The target was a DUF465 domain-containing protein from Enterococcus, and the sequence used may be just one domain of it.

Target sequence: MTTEFEVKMKQLHDKYGNLTLEERKAMRECLRKRYPLTFRRTESLKHDIVRLEAKRTQLELDGKHETDLSEVEKKVLEKKEAFLKLLVEVKKKEERR

Starting binder, a 126-residue nanobody (VHH): QVQLVESGGGSVQAGGSLRLSCAASGNIDDFYAVGWFRQAPGKEREGVAALNLVEIRLYYADSVKGRFTVSLDNAKNTVYLQMNSLKPEDTALYYCAAKNYPSGGSYLDEDGYDYWGQGTQVTVSA

The two are predicted to dock like this:
């Protein structure tokens, strides 16, 4: 059974695309060198997403915190989307050069 | 030539906690995924937890869900495994591993993990 969270996560990845490992390495280096403020933001978002995913896993297993689980899932999706949007924006800027 | 070094192993009584670290000599974010594996004496090595660094997703074996937590510290280039409510059956040599490619199957499957640390011993006494 596919959950609402899983559906929304798939929709984000479909909308913004997935980078190959090679593309991700190039993007990360580009961010570090040419877009340092964006780089700091994307690194902070990665940290937040990993932390929230760990919390989501605990709440899901507990099973008695449905409101808390929904709030954490919403935050994960929001931060994942913010992360992906930043990558797309930088990719578009680099393509126009 | 990335090297992975595990640390934080040791001996603890059942119910106790340990935190394992996996430090990379290069950039940990250059991998597609990082996984934690363990091998108890006389048993096959099994996946315990993994972090997909591209999709930013976590995976846990059923036997450790709710007790073990993966975290990432970008500044220290380190992935952690927090192990709580430890049981004697958690006794094993714990490995950190990394892969450059997405899995065709489970991220808890050791196939496709090309980079391995030497392991750190965790011993949980009754």
């Amino acid at each position: 059974m596919t959950t609402e969270f899983e559906v929304k996560m798939k929709q984000l990845h479909d909308k913004y695309g997935n980078l190959t490992l090679e593309e991700r390495k190039a993007m990360r280096e580009c961010l570090r060198k040419r877009y340092p403020l964006t780089f700091r933001r994307t690194e902070s978002l990665k940290h937040d997403i990993v932390r929230l995913e760990a919390k989501r896993t605990q709440l899901e297993l507990d099973g008695k915190h449905e409101t808390d689980l929904s709030e954490v899932e919403k935050k994960v999706l929001e931060k994942k989307e913010a992360f992906l949007k930043l990558l797309v924006e930088v990719k578009k800027k680099e393509e126009r050069r | 030539q990335v090297q992975l070094v595990e640390s934080g192993g040791g001996s603890v009584q059942a119910g106790g906690s340990l935190r394992l670290s996996c430090a990379a000599s290069g950039n940990i974010d250059d991998f597609y995924a990082v996984g934690w594996f363990r091998q108890a004496p006389g048993k096959e090595r099994e996946g315990v937890a993994a972090l997909n660094l591209v999709e930013i997703r976590l995976y846990y074996a059923d036997s450790v869900k709710g007790r073990f937590t993966v975290s990432l510290d970008n500044a220290k280039n380190t992935v952690y495994l927090q192990m709580n409510s430890l049981k004697p059956e958690d006794t094993a040599l714990y490995y950190c591993a990394a892969k450059n490619y997405p899995s065709g199957g489970s991220y808890l499957d050791e196939d496709g993990y090309d980079y391995w640390g030497q392991g750190t011993q965790v011993t949980v006494s009754a």

The site was mostly helical. It took in the target's His13 and Tyr16, a loop from Gly17 to Thr20, helical residues from Leu21 to Arg32 and from Glu43 to Leu61, and Lys80 and Phe83. Numbering runs sequentially along each chain, without an antibody scheme.

The structures and binding changes reflect a computed assessment of each variant's interface, not measurements. Each mutant was made from, and compared with, the best design so far, called the incumbent. The first incumbent was the starting nanobody, which could not be placed on the target with confidence.

## Mutant 1: position 27

The replacement p.Asn27Ser was predicted to be about neutral for binding. It exchanged one small, uncharged polar side chain for another in CDR1, the first of the nanobody's antigen-binding loops. The binding position stayed uncertain, so there were no contacts to compare, and the incumbent stood.

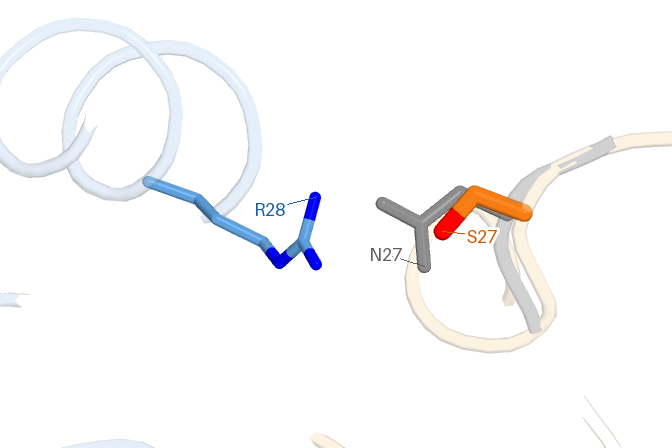
The binder's p.Asn27Ser with target Arg28, showing the old side chain in gray, the new one in orange and the target in blue, as in all close-ups. Only one of the repeated predictions is pictured each time, with dashes for its possible hydrogen bonds; the text goes by what most predictions agree on, which may be fewer bonds.

## Mutant 2: position 27

Given p.Asn27Glu, the binder was expected to bind better. A defined complex emerged, in which Glu27 formed salt bridges with the target's Arg28 and Arg32. Since serine had made no difference, the useful property was probably glutamate's negative charge, perhaps helped by its reach. This mutant became the incumbent.

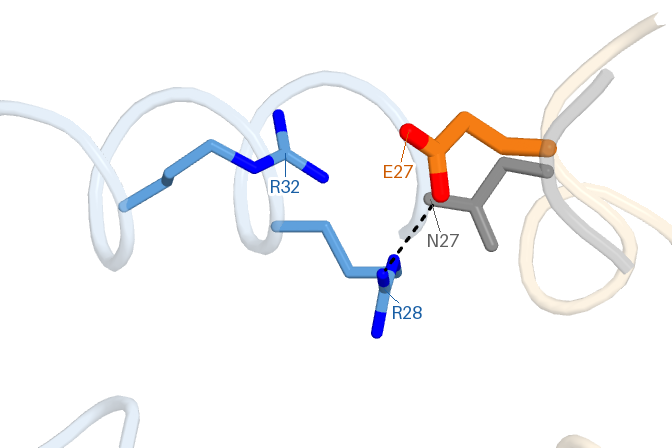
The binder's p.Asn27Glu with target Arg28 and Arg32.

## Mutant 3: position 54

The prediction was that p.Val54Gln left binding essentially unchanged. In CDR2, Val54 had packed against the target's Arg24, whereas glutamine hydrogen-bonded to that arginine and to the backbone of target Leu19. Elsewhere, the binder's Asp30 lost its salt bridge with target Arg28. The gains and losses may have cancelled, and valine stayed.

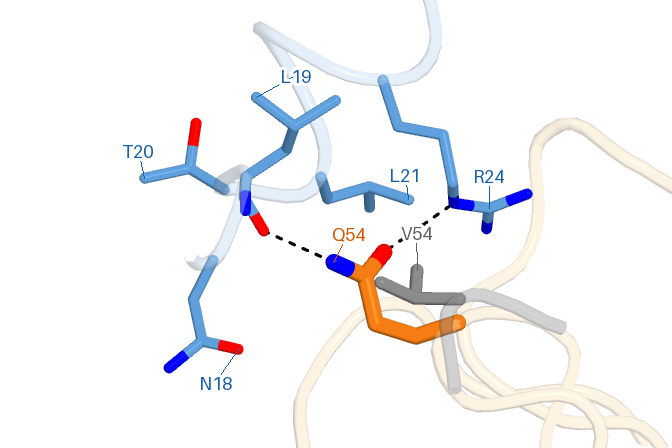
The binder's p.Val54Gln with target Asn18, Leu19, Thr20, Leu21 and Arg24.

## Mutant 4: position 58

Relative to the incumbent, p.Leu58Ala was predicted to be severely detrimental. Leu58 of CDR2 had rested on the target's Val50, Glu53 and Ala54, along one helix face. Alanine's methyl group was probably too short to cover that largely nonpolar patch. The complex could no longer be modelled reliably, and leucine was kept.

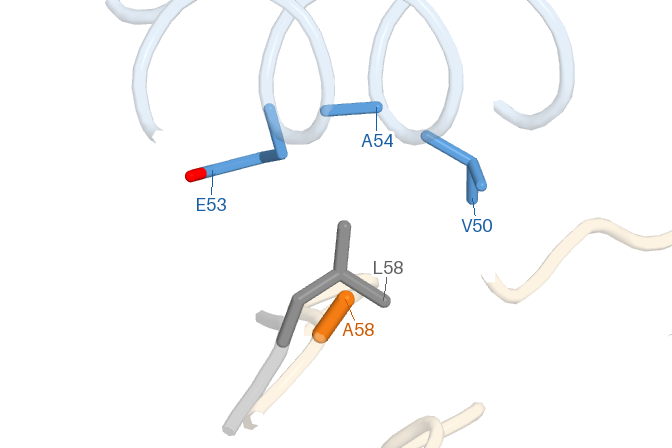
The binder's p.Leu58Ala with target Val50, Glu53 and Ala54.

## Mutant 5: position 32

With p.Tyr32His, the binder was expected to bind worse. Tyr32 in CDR1 had only grazed the target's Leu19, yet the mutant had no well-defined position on the target. So slight a contact did not explain the decline, though the smaller, more polar ring may have supported the loop less well. Tyrosine remained.

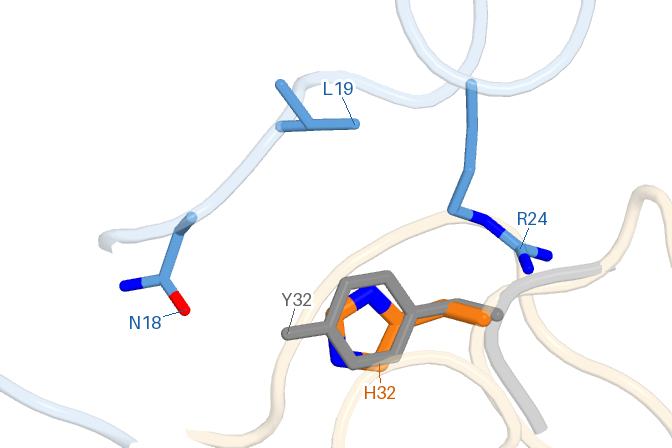
The binder's p.Tyr32His with target Asn18, Leu19 and Arg24.

## Mutant 6: position 55

The modelling suggested that p.Glu55Arg weakened binding. Glu55 in CDR2 had lain against the target's His13 and made a backbone hydrogen bond to target Lys80. Arginine could in principle keep a backbone bond, so its bulk or its positive charge near that lysine was the likelier problem. The docking became uncertain, and the replacement was dropped.

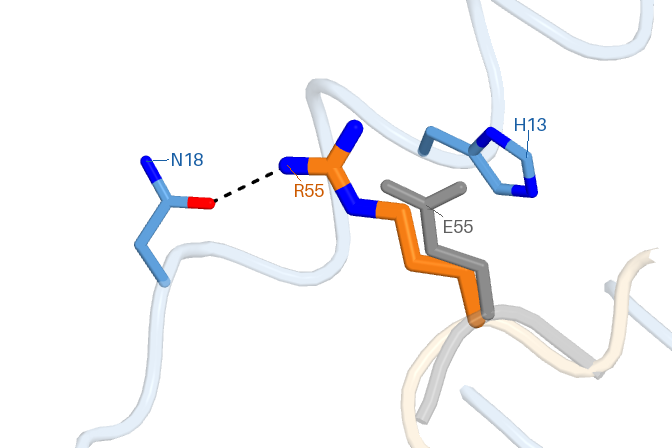
The binder's p.Glu55Arg with target His13 and Asn18.

## Mutant 7: positions 29, 30 and 58

Together, p.Asp29Glu/p.Asp30Asn/p.Leu58Met were predicted to be highly detrimental. In CDR1, Asp29 had formed salt bridges with the target's Arg24, Arg28 and Lys46, despite lying near the like-charged target Glu43. Its neighbor Asp30 had packed against target Lys25 and paired with target Arg28.

The replacements lengthened one acid, neutralized the other and put a more flexible chain in place of Leu58. Each looked conservative, but no dependable complex remained and the blame could not be divided. None was kept.

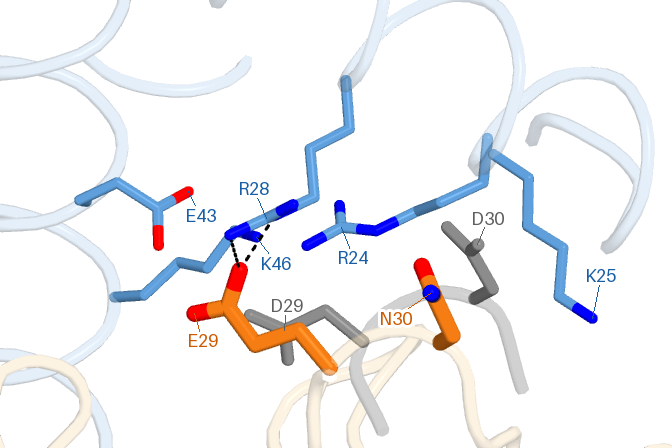
The binder's p.Asp29Glu/p.Asp30Asn with target Arg24, Lys25, Arg28, Glu43 and Lys46.

## Mutant 8: positions 29, 31 and 57

A binder carrying p.Asp29Tyr/p.Phe31Leu/p.Arg57Lys was expected to bind much worse. Tyrosine put a bulky, uncharged ring where Asp29 had met the target's basic cluster. The binder's Phe31 had made a backbone hydrogen bond to target Arg24, and its Arg57 had only brushed target Lys80. Losing the aspartate was a plausible cause, though not an isolated one. The mutant could not be placed confidently and was discarded.

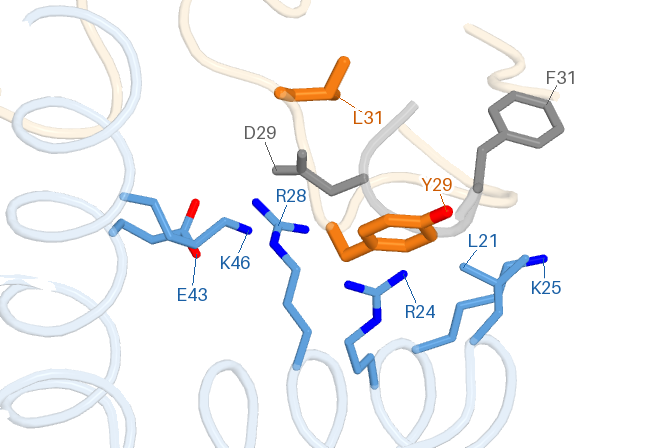
The binder's p.Asp29Tyr/p.Phe31Leu with target Leu21, Arg24, Lys25, Arg28, Glu43 and Lys46.

## Mutant 9: positions 29, 57 and 58

The prediction was that p.Asp29Thr/p.Arg57Gly/p.Leu58Phe greatly weakened binding. Threonine could not reproduce the salt bridges of Asp29, glycine may have loosened CDR2, and phenylalanine brought a larger, flat ring to the helix patch that Leu58 had covered. Any of these could have contributed. With no reliable arrangement to inspect, the cause stayed open, and the incumbent stood.

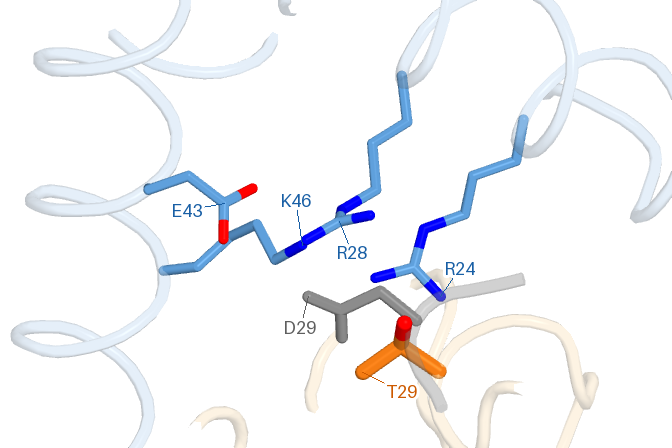
The binder's p.Asp29Thr with target Arg24, Arg28, Glu43 and Lys46.

## Mutant 10: position 58

Against the incumbent, p.Leu58Ile was predicted to be detrimental. Isoleucine matches leucine in size and hydrophobicity but branches closer to the backbone. The complex again became uncertain, suggesting that packing on the target's Val50, Glu53 and Ala54 depended on shape as well as nonpolar bulk. The decline was smaller than with alanine, but leucine stayed.

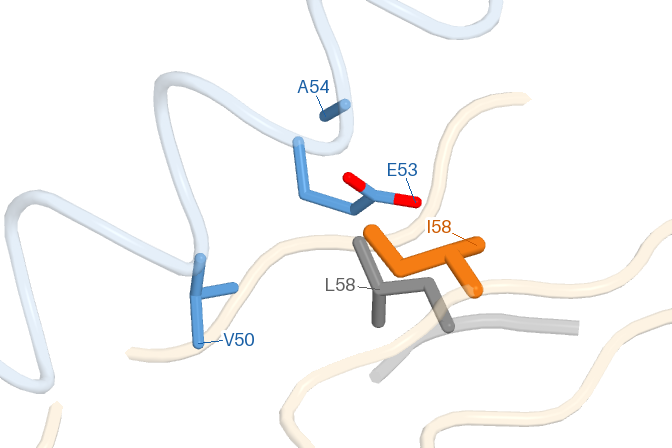
The binder's p.Leu58Ile with target Val50, Glu53 and Ala54.

## Mutant 11: positions 54, 56 and 100

Given p.Val54Trp/p.Ile56Gln/p.Asn100Met, the binder was expected to bind worse. Ile56 in CDR2 had nestled against the target's Lys46, Ile49 and Phe83, a largely nonpolar setting that probably suited glutamine poorly. Tryptophan added considerable bulk where Val54 had met target Arg24, and methionine replaced the CDR3 asparagine that had touched target Leu21. No clear binding position remained, the effects were inseparable, and all three were dropped.

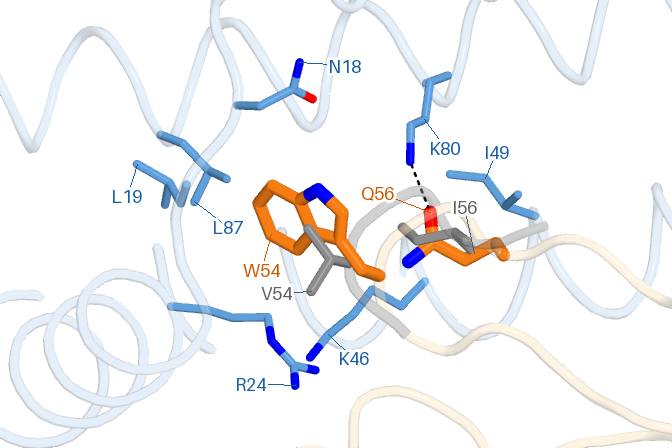
The binder's p.Ile56Gln/p.Val54Trp with target Asn18, Leu19, Arg24, Lys46, Ile49, Lys80 and Leu87.

## Mutant 12: positions 30, 53 and 100

The modelling indicated that p.Asp30Glu/p.Leu53Tyr/p.Asn100Phe weakened binding. Glutamate kept the charge of Asp30 but may have shifted it relative to the target's Arg28. Large rings replaced the binder's Leu53, which had just reached target Arg24, and Asn100, which had leaned on target Leu21. Crowding was conceivable, but the complex was too uncertain to show it. The incumbent was retained.

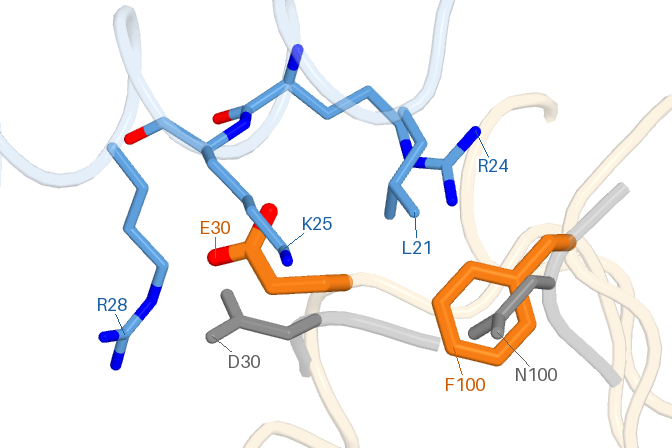
The binder's p.Asp30Glu/p.Asn100Phe with target Leu21, Arg24, Lys25 and Arg28.

## Mutant 13: positions 100, 101 and 102

As a set, p.Asn100Glu/p.Tyr101Glu/p.Pro102Lys were predicted to be beneficial. In CDR3, Glu100 kept asparagine's packing against the target's Leu21, and Glu101 joined it there, whereas Tyr101 had made no consistent contact. Neither proline nor lysine at 102 engaged the target steadily. The added packing may have helped, as may the negative charge near a basic helix, but no single replacement could be credited. All three entered the new incumbent.

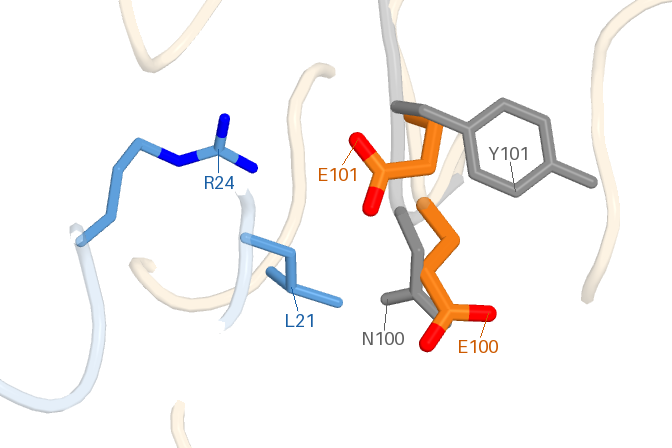
The binder's p.Asn100Glu/p.Tyr101Glu with target Leu21 and Arg24.

## Mutant 14: position 54

With p.Val54Leu, the binder was expected to bind worse. Val54 had packed against the target's Arg24, and with leucine the docking lost its definition. Length alone was an unlikely reason, since glutamine had been tolerated in an earlier incumbent. Perhaps a larger side chain fitted here only if it could also hydrogen-bond. Valine was kept.

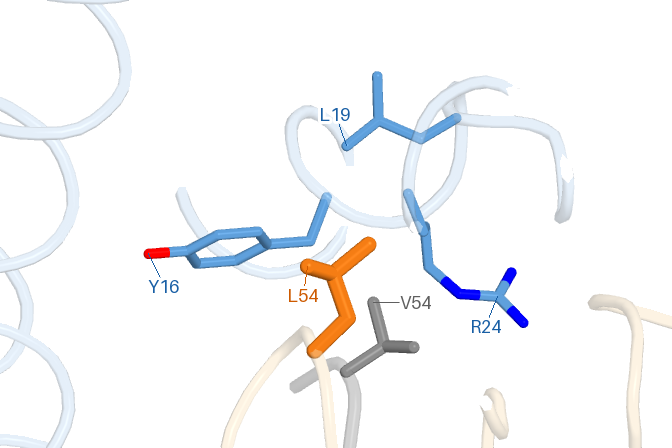
The binder's p.Val54Leu with target Tyr16, Leu19 and Arg24.

## Mutant 15: position 32

The prediction was that p.Tyr32Phe left binding about the same. In this incumbent Tyr32 only skimmed the target's Arg24, and phenylalanine did likewise. Taken with the histidine result, this suggested that the six-membered ring mattered more than the hydroxyl at this stage. Tyrosine stayed.

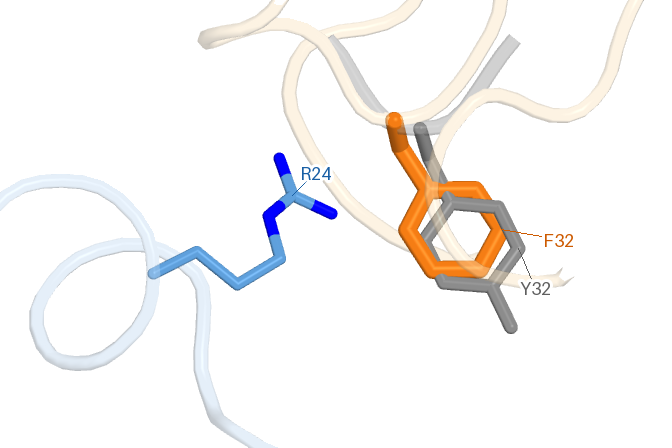
The binder's p.Tyr32Phe with target Arg24.

## Mutant 16: positions 99, 105 and 112

Relative to the incumbent, p.Lys99Val/p.Gly105Tyr/p.Gly112Ala were predicted to be highly beneficial. None of these CDR3 positions touched the target consistently, before or after, but contacts changed elsewhere. The binder's Asp29 gained a backbone hydrogen bond to target Arg28, its Tyr32 hydrogen-bonded to the backbone of target Gly17, and its Val54 packed against that glycine. The binder's Arg57 also no longer lay close to the like-charged target Arg56.

Replacing two flexible glycines and a lysine may have steadied CDR3 and let the neighboring loops seat better. The individual shares were unknown, and the whole set passed into the new incumbent.

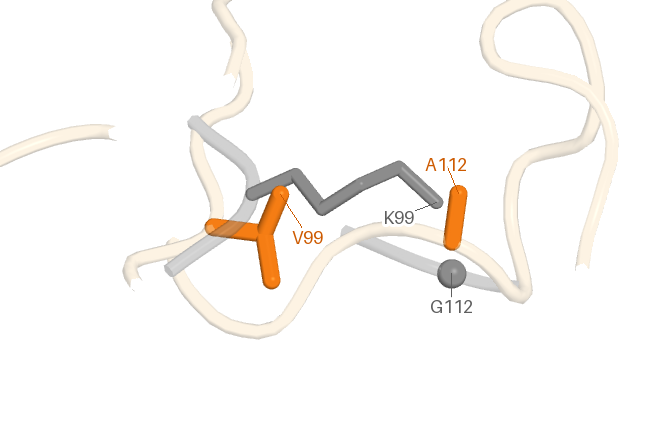
The binder's p.Lys99Val/p.Gly112Ala, with no target residue close enough to be drawn.

## Mutant 17: position 104

Given p.Gly104Pro, the binder was expected to bind better. Neither residue made lasting contact with the target, so contacts did not account for the gain. Proline restricts the backbone where glycine frees it, and may have held CDR3 in a useful shape. The replacement was carried forward.

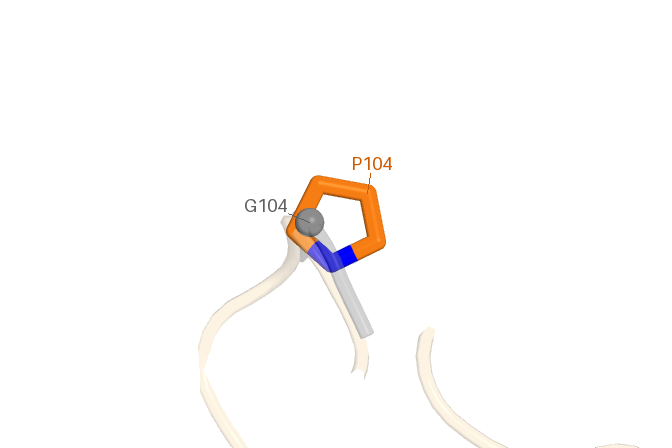
The binder's p.Gly104Pro, with no target residue near enough to be drawn.

## The final design

The best design overall was mutant 17, carrying p.Asn27Glu/p.Lys99Val/p.Asn100Glu/p.Tyr101Glu/p.Pro102Lys/p.Gly104Pro/p.Gly105Tyr/p.Gly112Ala. It was predicted to bind far better than the starting nanobody, with a confidently modelled interface.

Final sequence: QVQLVESGGGSVQAGGSLRLSCAASGEIDDFYAVGWFRQAPGKEREGVAALNLVEIRLYYADSVKGRFTVSLDNAKNTVYLQMNSLKPEDTALYYCAAVEEKSPYSYLDEDAYDYWGQGTQVTVSA

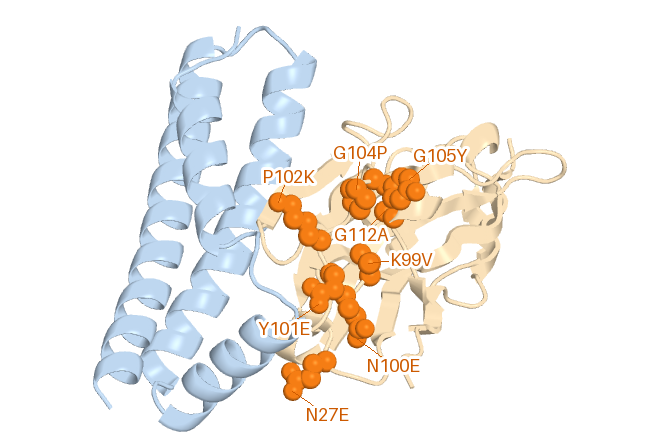
The whole final complex, with the target pale blue, the binder pale orange and side chains that differ from the start as orange spheres.

## What the target wanted

The predictions favored acidic side chains facing the target's basic residues. In the final complex, the binder's Glu27 paired with target Arg28 and Arg32, Asp29 with target Lys46, Asp30 with target Arg28, and Glu101 with target Arg24. The binder's Glu100 and Glu101 also packed on target Leu21, and its Lys102 hydrogen-bonded to target Asn18.

They also favored closely fitting aliphatic residues in CDR2: Leu58 on the target's Val50, Glu53 and Ala54, Ile56 against target Lys46, Ile49 and Phe83, and Val54 against target Gly17 and Arg24. Between these, the binder's Glu55 made backbone hydrogen bonds with target His13 and Lys80. Binder position 32 suited a six-membered aromatic ring, with tyrosine ultimately hydrogen-bonding to target Gly17. The framework's Tyr60, Lys65 and Asn74 met target Thr57, Leu61 and Glu43, respectively, but were never varied. Away from the interface, the predictions favored a CDR3 with fewer glycines, possibly because it was stiffer.

The replacements to avoid, by prediction, were alanine or isoleucine at binder position 58, leucine at 54, arginine at 55 and histidine at 32. Changing the binder's Asp29, Asp30 or Ile56 also looked risky, although each was altered only alongside other residues.